The target was a DNA-binding transcriptional regulator of the ArsR family from Sphingomonas guangdongensis.

Target sequence: MVKAAFLSLDRRPTCRYRGTMEVSRAARLFAALGQETRLAAVRALAAADADGLASGRLAALLKVPANTLSAHLGILVGAGLVSSERRGTSIVYRAVPDVRALVSEALFGE

Starting nanobody, numbered sequentially along the chain: EVQLVESGGGLVQAGGSLRLSCVASGITVSDEDMAWYRQPPGNERDWVATIFDDLTIYADSVKGRFTVSRDNAKNTLYLQMNSLEPEDTATYYCWDLNNDIWGQGTLVTVSS

A model of the two together, with the target as the first chain:
Amino acid sequence: MVKAAFLSLDRRPTCRYRGTMEVSRAARLFAALGQETRLAAVRALAAADADGLASGRLAALLKVPANTLSAHLGILVGAGLVSSERRGTSIVYRAVPDVRALVSEALFGE
Amino acid sequence: EVQLVESGGGLVQAGGSLRLSCVASGITVSDEDMAWYRQPPGNERDWVATIFDDLTIYADSVKGRFTVSRDNAKNTLYLQMNSLEPEDTATYYCWDLNNDIWGQGTLVTVSS
């Protein structure tokens, strides 16, 4: 059936959106958020202004040791929830601009 | 009981290489988020590297010289250290982030 073949060939979603996130990437994103310190860090960074926060300031806000926070921040950067930027001798961290949309895409596939 | 035991430290000349091991018991290394830290003499512990799922993340000071890997058959985390410099002298620790358990450390001394 030619008409059915055309419909099958047009299987692309009407909006391919920001992309369909692979399940493994989504699982990693939620695993990264599934720890108290990392969740609190993302919340604090999302609430901060566009300037972001240096790791020492973030550690003080969260009341956690600054040295162990570095491993957690590395995980958040690797998972794509947080970005980092070297400014002189300091590293400044920010929640990614569309972190809510990213989490929604991970959960719902769109 | 969860235990982490580091080994493989020692004296090495600048430019040399060492591989550190962290043997785990009471957990499966491939299921854990694990990190390497180091404590230079007279200083605080500094983050070196993390393995999280299939990601490895490195501190800028070691990126390109150090590699984290694991051997599931031996339940062991490794830190391969190449192009060692005197500034790499430290006691190296592995850390299980999920259980908050540290090893006792292994000393690495890099001489010129």
């Amino acid at each position: 059936m030619v008409k059915a073949a055309f419909l099958s060939l047009d299987r692309r979603p009407t909006c391919r959106y920001r992309g369909t996130m692979e399940v493994s990437r989504a699982a990693r994103l939620f695993a990264a958020l599934g720890q108290e310190t990392r969740l609190a860090a993302v919340r604090a960074l999302a609430a901060a202004d566009a300037d972001g926060l240096a790791s020492g300031r973030l550690a003080a806000l969260l009341k956690v040791p600054a040295n162990t926070l570095s491993a957690h921040l590395g995980i958040l950067v690797g998972a794509g929830l947080v970005s980092s930027e070297r400014r002189g001798t300091s590293i400044v961290y920010r929640a990614v601009p569309d972190v809510r949309a990213l989490v929604s895409e991970a959960l719902f596939g769109e | 009981e969860v235990q982490l035991v580091e080994s493989g430290g020692g004296l090495v000349q600048a430019g040399g290489s060492l591989r550190l091991s962290c043997v785990a018991s009471g957990i499966t290394v491939s299921d854990e988020d694990m990190a390497w830290y180091r404590q230079p003499p007279g200083n605080e512990r500094d983050w070196v590297a993390t393995i999280f799922d299939d990601l490895t993340i490195y501190a800028d000071s070691v990126k390109g010289r150090f590699t984290v890997s694991r051997d599931n058959a031996k339940n062991t985390l490794y830190l391969q250290m190449n192009s060692l410099e005197p500034e790499d002298t430290a006691t190296y620790y592995c850390w299980d982030l999920n259980n908050d358990i540290w090893g006792q450390g292994t000393l690495v001394t890099v001489s010129s």

Every structure and binding outcome described here was predicted by computer, and none was measured.

The first mutant, Leu55Tyr, was predicted to diminish binding sharply. In the parent, meaning the best design so far, Leu55 of the binder's CDR2 loop lay against the target's Arg28 and Gly78. With tyrosine there, no reliable bound arrangement emerged. A rigid aromatic ring may have been too bulky for a spot so close to the target's backbone. The parent kept its leucine.

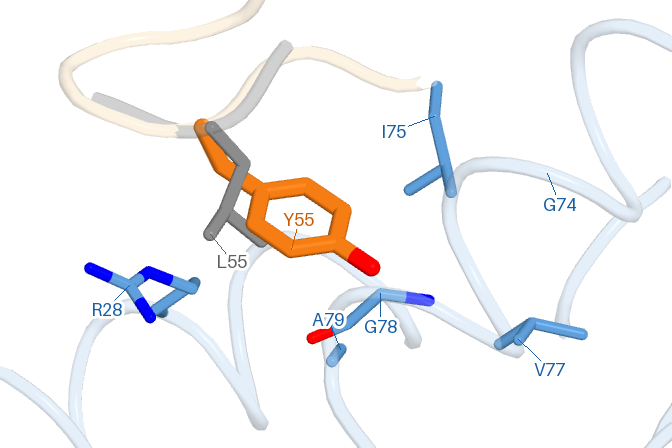
Leu55Tyr laid onto the parent's pose, with the old side chain in gray, the new one in orange and target residues, including Arg28 and Gly78, in blue. Dashes in these pictures mark polar contacts in a single prediction; a bond that most other predictions lack is treated as absent in the text.

Phe52Val was computed to be highly unfavorable. Phe52, also in CDR2, had covered a largely nonpolar patch formed by the target's Arg28, Ala31, Ala32 and Ile75. The valine mutant could not be placed on the target with confidence, probably because so short a side chain could not span that patch. It was set aside.

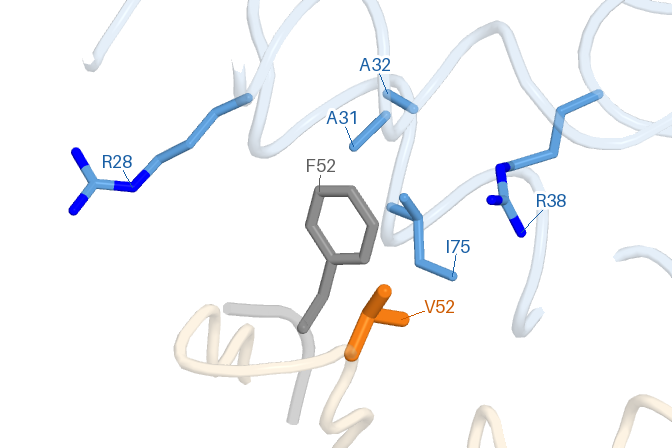
Phe52Val, shown with the target's Arg28, Ala31, Ala32 and Ile75.

With Ile57Val+Leu97Phe, the modelled interaction got weaker. Valine at CDR2 position 57 still touched the target's Gly74. In CDR3, phenylalanine rested on the target's Ala71, His72 and Ile75, which Leu97 had only grazed. Elsewhere, however, the binder's Phe52 left Arg28, and its Asp60 lost a salt bridge to the target's Arg86. The ring may have filled a gap at the price of shifting the binder, though the blame could not be assigned to either replacement. Neither was kept.

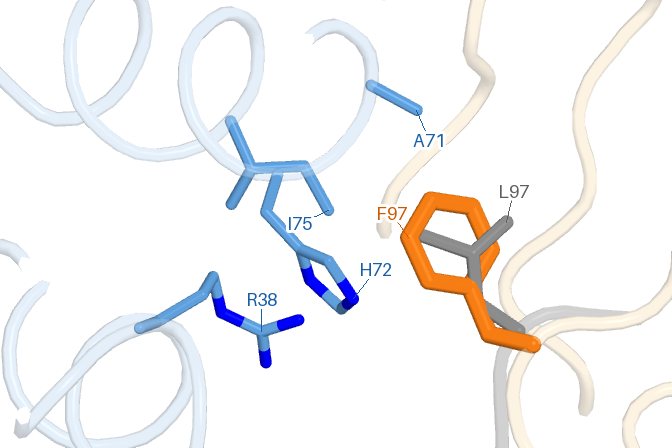
Leu97Phe beside the target's Ala71, His72 and Ile75.

Leu97Met was predicted to boost binding greatly. Methionine settled onto the target's Ala71, His72 and Ile75, where leucine had hardly made contact, and the backbone of the binder's Arg45 gained a hydrogen bond to the target's Asn67. Long, unbranched and flexible, methionine could presumably reach this helical surface and adapt to its shape. This mutant became the parent.

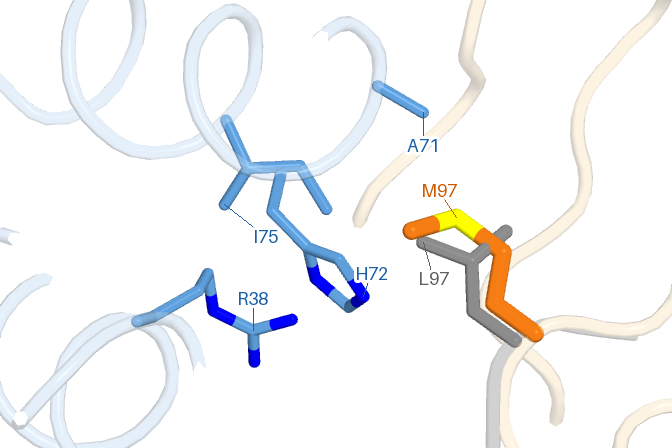
Leu97Met beside the target's Ala71, His72 and Ile75.

Asp33Glu+Leu55Met was computed to be favorable. In the current parent, Asp33 of CDR1 only brushed the target's Arg38, whereas glutamate, longer by one carbon, formed a salt bridge with it. Met55 lay against the target's Arg28 and Gly78, as leucine had. The salt bridge was the more visible change, but the replacements were not tested separately, so they shared the credit. Both were carried forward.

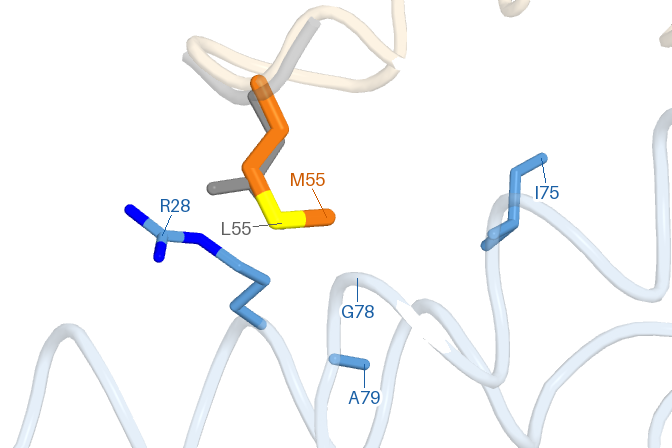
Leu55Met with the target's Arg28, Ile75, Gly78 and Ala79.

Asn99Arg left predicted binding essentially unchanged. Neither side chain at this CDR3 position made lasting contact with the target, so the added positive charge apparently had no partner. The parent retained asparagine.

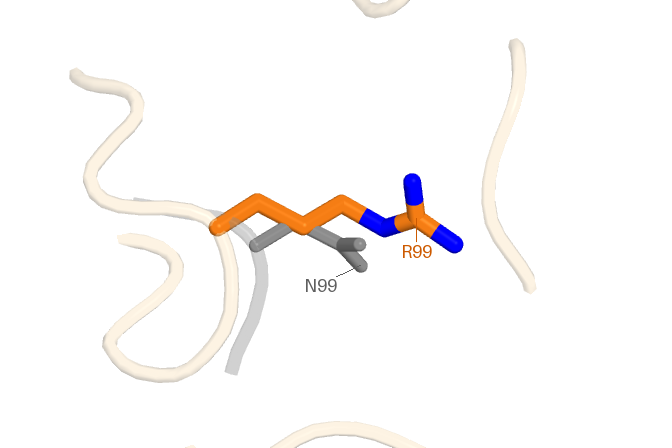
Asn99Arg, with no target residue near enough to be drawn.

Ile57His+Met97Leu was predicted to be very damaging. His57 traded isoleucine's contact with the target's Ile75 for Val77 and Gly78, while staying on Gly74. Leu97 touched Ala71 and His72 but also missed Ile75. Some contacts appeared elsewhere, including the binder's Glu33 against Ile75, yet the Arg45 hydrogen bond and the contact of Phe52 with Arg28 disappeared. Undoing the helpful methionine was a likely cause, although histidine may have contributed. The parent stood.

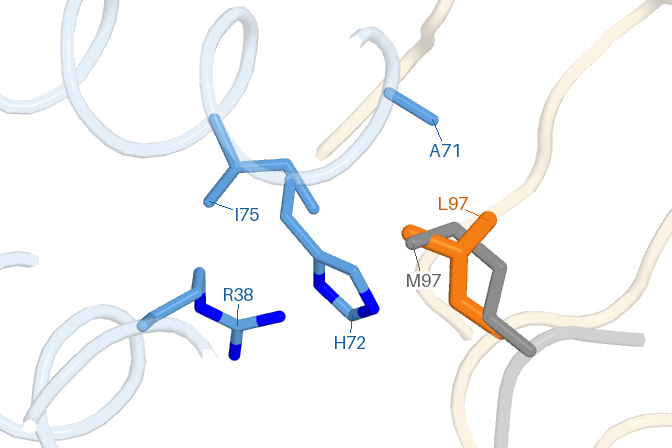
Met97Leu near the target's Ala71, His72 and Ile75.

Phe52Met was predicted to be tolerated, with no real gain or loss. Methionine held on to the target's Ala31 and Ile75 but gave up Arg28 and Ala32, while the binder's Met55 gained contact with Ile75. An aromatic ring thus seemed dispensable, provided the side chain was nonpolar and had enough reach. Phe52 stayed in the parent.

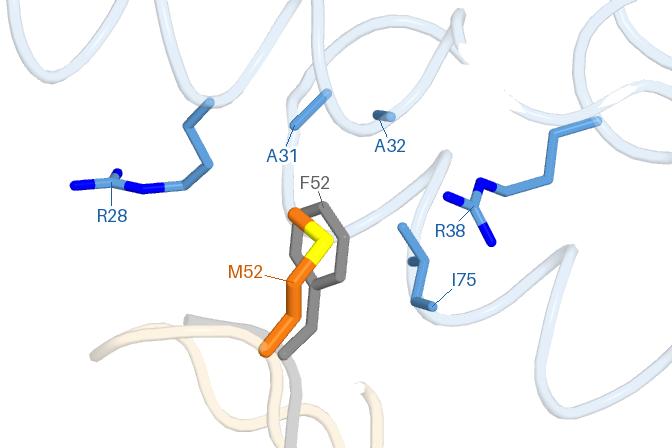
Phe52Met with the target's Arg28, Ala31, Ala32 and Ile75.

For Asp53Asn, the modelled interaction got neither stronger nor weaker. Asp53 in CDR2 had formed a salt bridge with the target's Arg28, while neutral asparagine merely skimmed Arg28 and Ala31. The binder's Arg45 also lost its hydrogen bond. The salt bridge apparently contributed little, as often happens when charges are exposed to water. The replacement was not adopted.

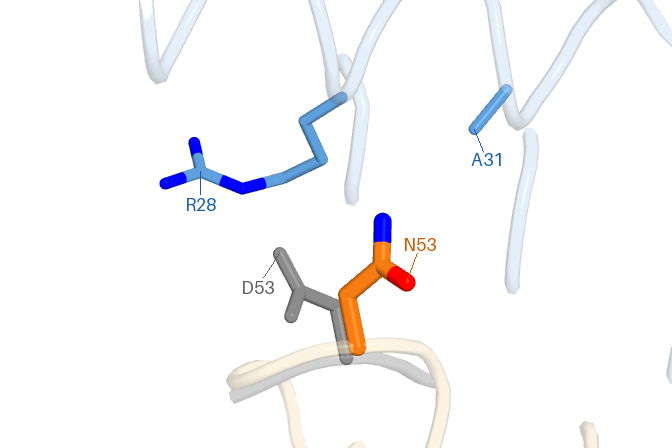
Asp53Asn next to the target's Arg28 and Ala31.

Thr28Ala+Thr50Ser+Ile57Thr was computed to be unfavorable. The binder's position 28, in CDR1, had no persistent target contact before or after. In CDR2, Ser50 exchanged threonine's packing against the target's Ile75 for a hydrogen bond to the backbone of Ala71. Thr57 likewise left Ile75 and bonded to the backbone of Gly74. Although the binder's Met55 picked up Ile75, both it and Phe52 lost the target's Arg28, and the Arg45 hydrogen bond vanished. The new bonds perhaps failed to repay the lost packing, and the parent was unchanged.

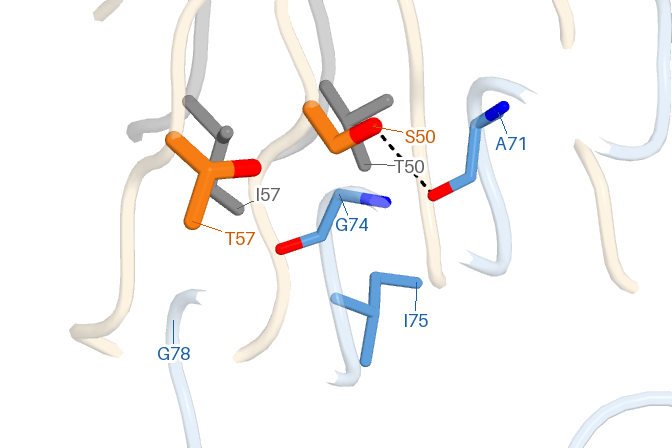
Ile57Thr+Thr50Ser with the target's Ala71, Gly74 and Ile75.

Phe52Leu+Trp95Tyr was predicted to diminish binding severely. Of the patch that phenylalanine had covered, Leu52 reached only the target's Ile75. Tyr95 in CDR3 kept tryptophan's contact with the target's Thr68, but the binder's Arg45 hydrogen bond and Asp60 salt bridge were both lost. The uncovered patch suggested that leucine was too short, though the smaller ring at 95 could also have mattered. Both replacements were dropped.

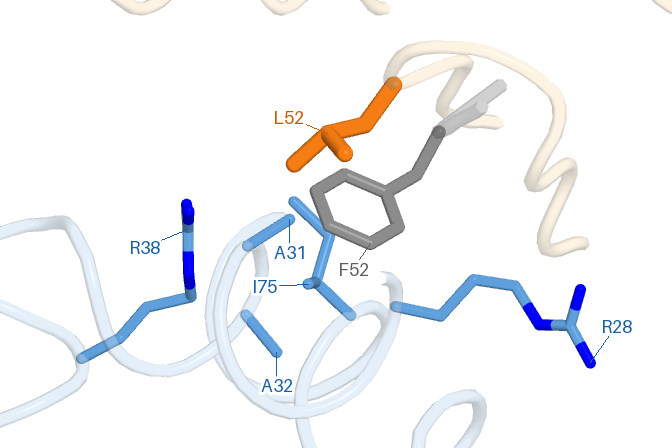
Phe52Leu with the target's Arg28, Ala31, Ala32 and Ile75.

Thr50Val made the modelled interaction weaker. Valine, which has a methyl group in place of threonine's hydroxyl, kept the target's Ile75 and added Ala71. However, the binder's Ile57 came off Gly74, and the polar links from Arg45 and Asp60 broke. A wholly nonpolar group may have sat poorly so near the target's backbone. Threonine remained.

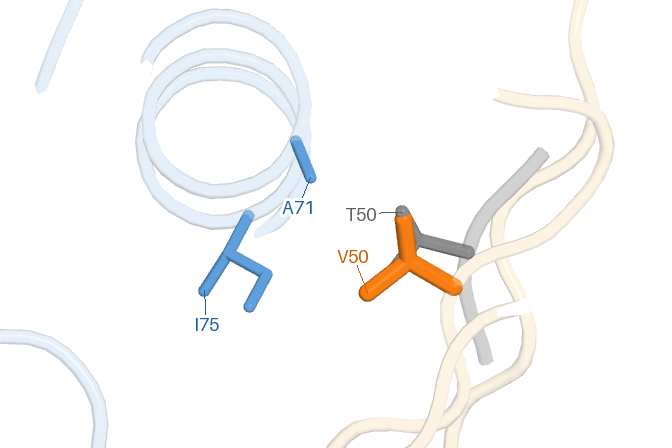
Thr50Val against the target's Ala71 and Ile75.

Asp53Glu was computed to be neutral. Glutamate leaned against the target's Arg28 without forming aspartate's salt bridge. As with asparagine, losing the bridge had no clear cost, which suggested an undemanding position. The parent kept Asp53.

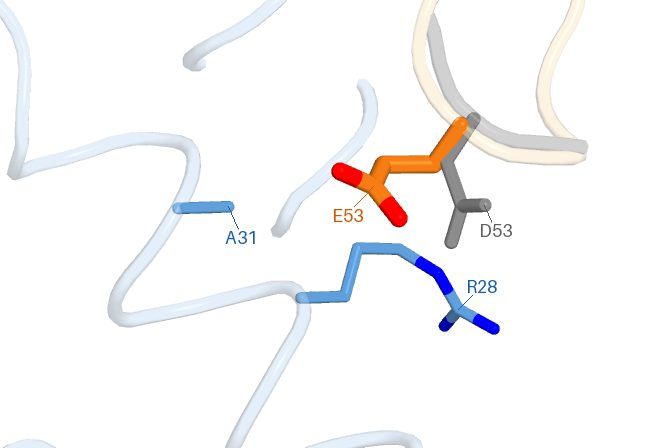
Asp53Glu next to the target's Arg28 and Ala31.

Thr50Ser+Phe52Met+Ile57Thr was predicted to be advantageous. Ser50 and Thr57 again formed hydrogen bonds to the backbone of the target's Ala71 and Gly74, but this time Ser50 also retained Ile75. Met52 covered Arg28, Ala31, Ala32 and Ile75, and the binder's Met55 extended to Ile75 and Ala79, although the Arg45 hydrogen bond was lost.

Phe52Met alone had been neutral, and the other two replacements had fared poorly alongside Thr28Ala. One plausible reading was that flexible methionine let the loop make its new hydrogen bonds without sacrificing packing, though the absence of Thr28Ala could also have helped. All three replacements entered the parent.

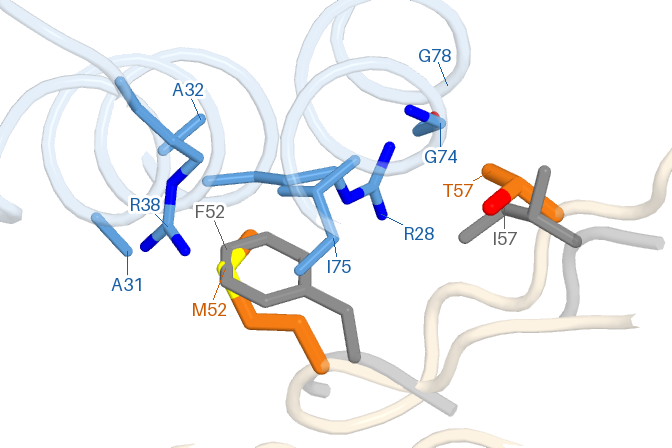
Phe52Met+Ile57Thr with the target's Arg28, Ala31, Ala32, Gly74 and Ile75.

With Met52Leu+Met97Leu, the modelled interaction got much weaker. Leu52 touched only the target's Ala31, and Leu97 scarcely reached Ala71, His72 and Ile75. Their separate effects were unknown, but both fitted the earlier pattern: leucine, though similar to methionine in size, seemed to lack the reach these sites needed. The methionines stayed.

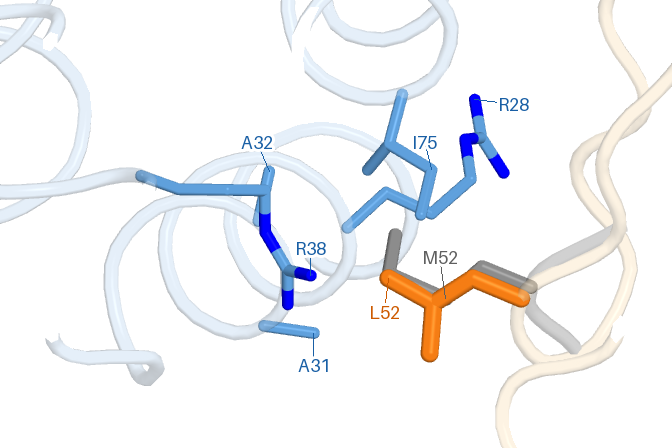
Met52Leu with the target's Arg28, Ala31, Ala32 and Ile75.

Met55Asp was predicted to be severely damaging. Aspartate formed a salt bridge with the target's Arg28 and still touched Gly78, but abandoned Ile75 and Ala79. The binder's Ser50 also lost Ile75, and new contacts from Glu33, Asp53 and Thr57 did not compensate. The salt bridge was probably a poor trade for nonpolar packing, especially with a charge now sitting beside a hydrophobic surface. The parent kept methionine.

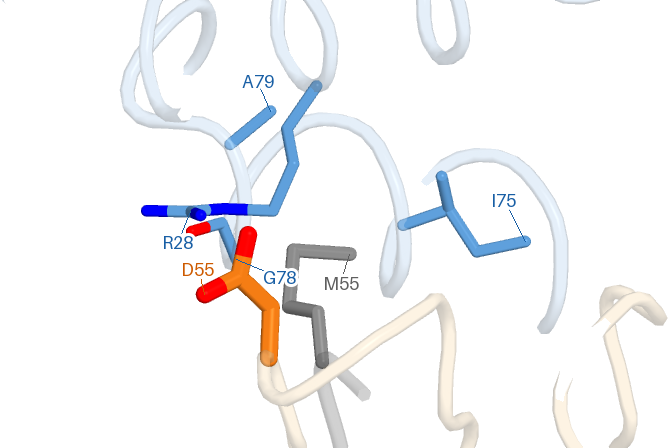
Met55Asp with the target's Arg28, Ile75, Gly78 and Ala79.

The best design overall carried Asp33Glu+Thr50Ser+Phe52Met+Leu55Met+Ile57Thr+Leu97Met. It was predicted to bind far better than the starting nanobody, with a confidently modelled interface.

Final sequence: EVQLVESGGGLVQAGGSLRLSCVASGITVSDEEMAWYRQPPGNERDWVASIMDDMTTYADSVKGRFTVSRDNAKNTLYLQMNSLEPEDTATYYCWDMNNDIWGQGTLVTVSS

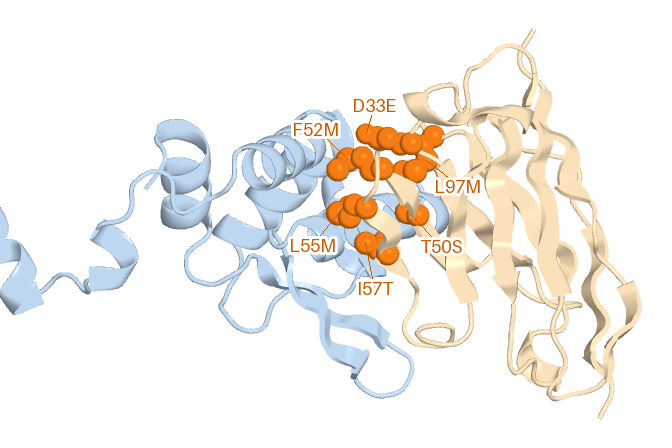
The final complex, with the target in pale blue, the binder in pale orange and side chains that differ from the start as orange spheres.

Overall, the predictions favored long, flexible, nonpolar side chains around the target's Ile75. Methionine at binder position 97 gave the clearest single gain, and methionines at 52 and 55 extended the packing toward Ala31, Ala32, Arg28 and Ala79. Phenylalanine also served at 52. Small hydroxyl side chains at 50 and 57 bonded to the target's backbone and were favored together with Met52, while glutamate at 33 reached Arg38. The binder's framework residues Tyr37 and Trp47, along with Trp95, supported the interface along the target's helix from Asn67 to Gly74.

The predictions argued against shorter, branched side chains at binder position 52, leucine at 97, valine at 50, and tyrosine or aspartate at 55, while positions 53 and 99 were indifferent to the replacements tried. Above all, they favored keeping the nonpolar surface covered over trading that packing for a salt bridge to the target's Arg28.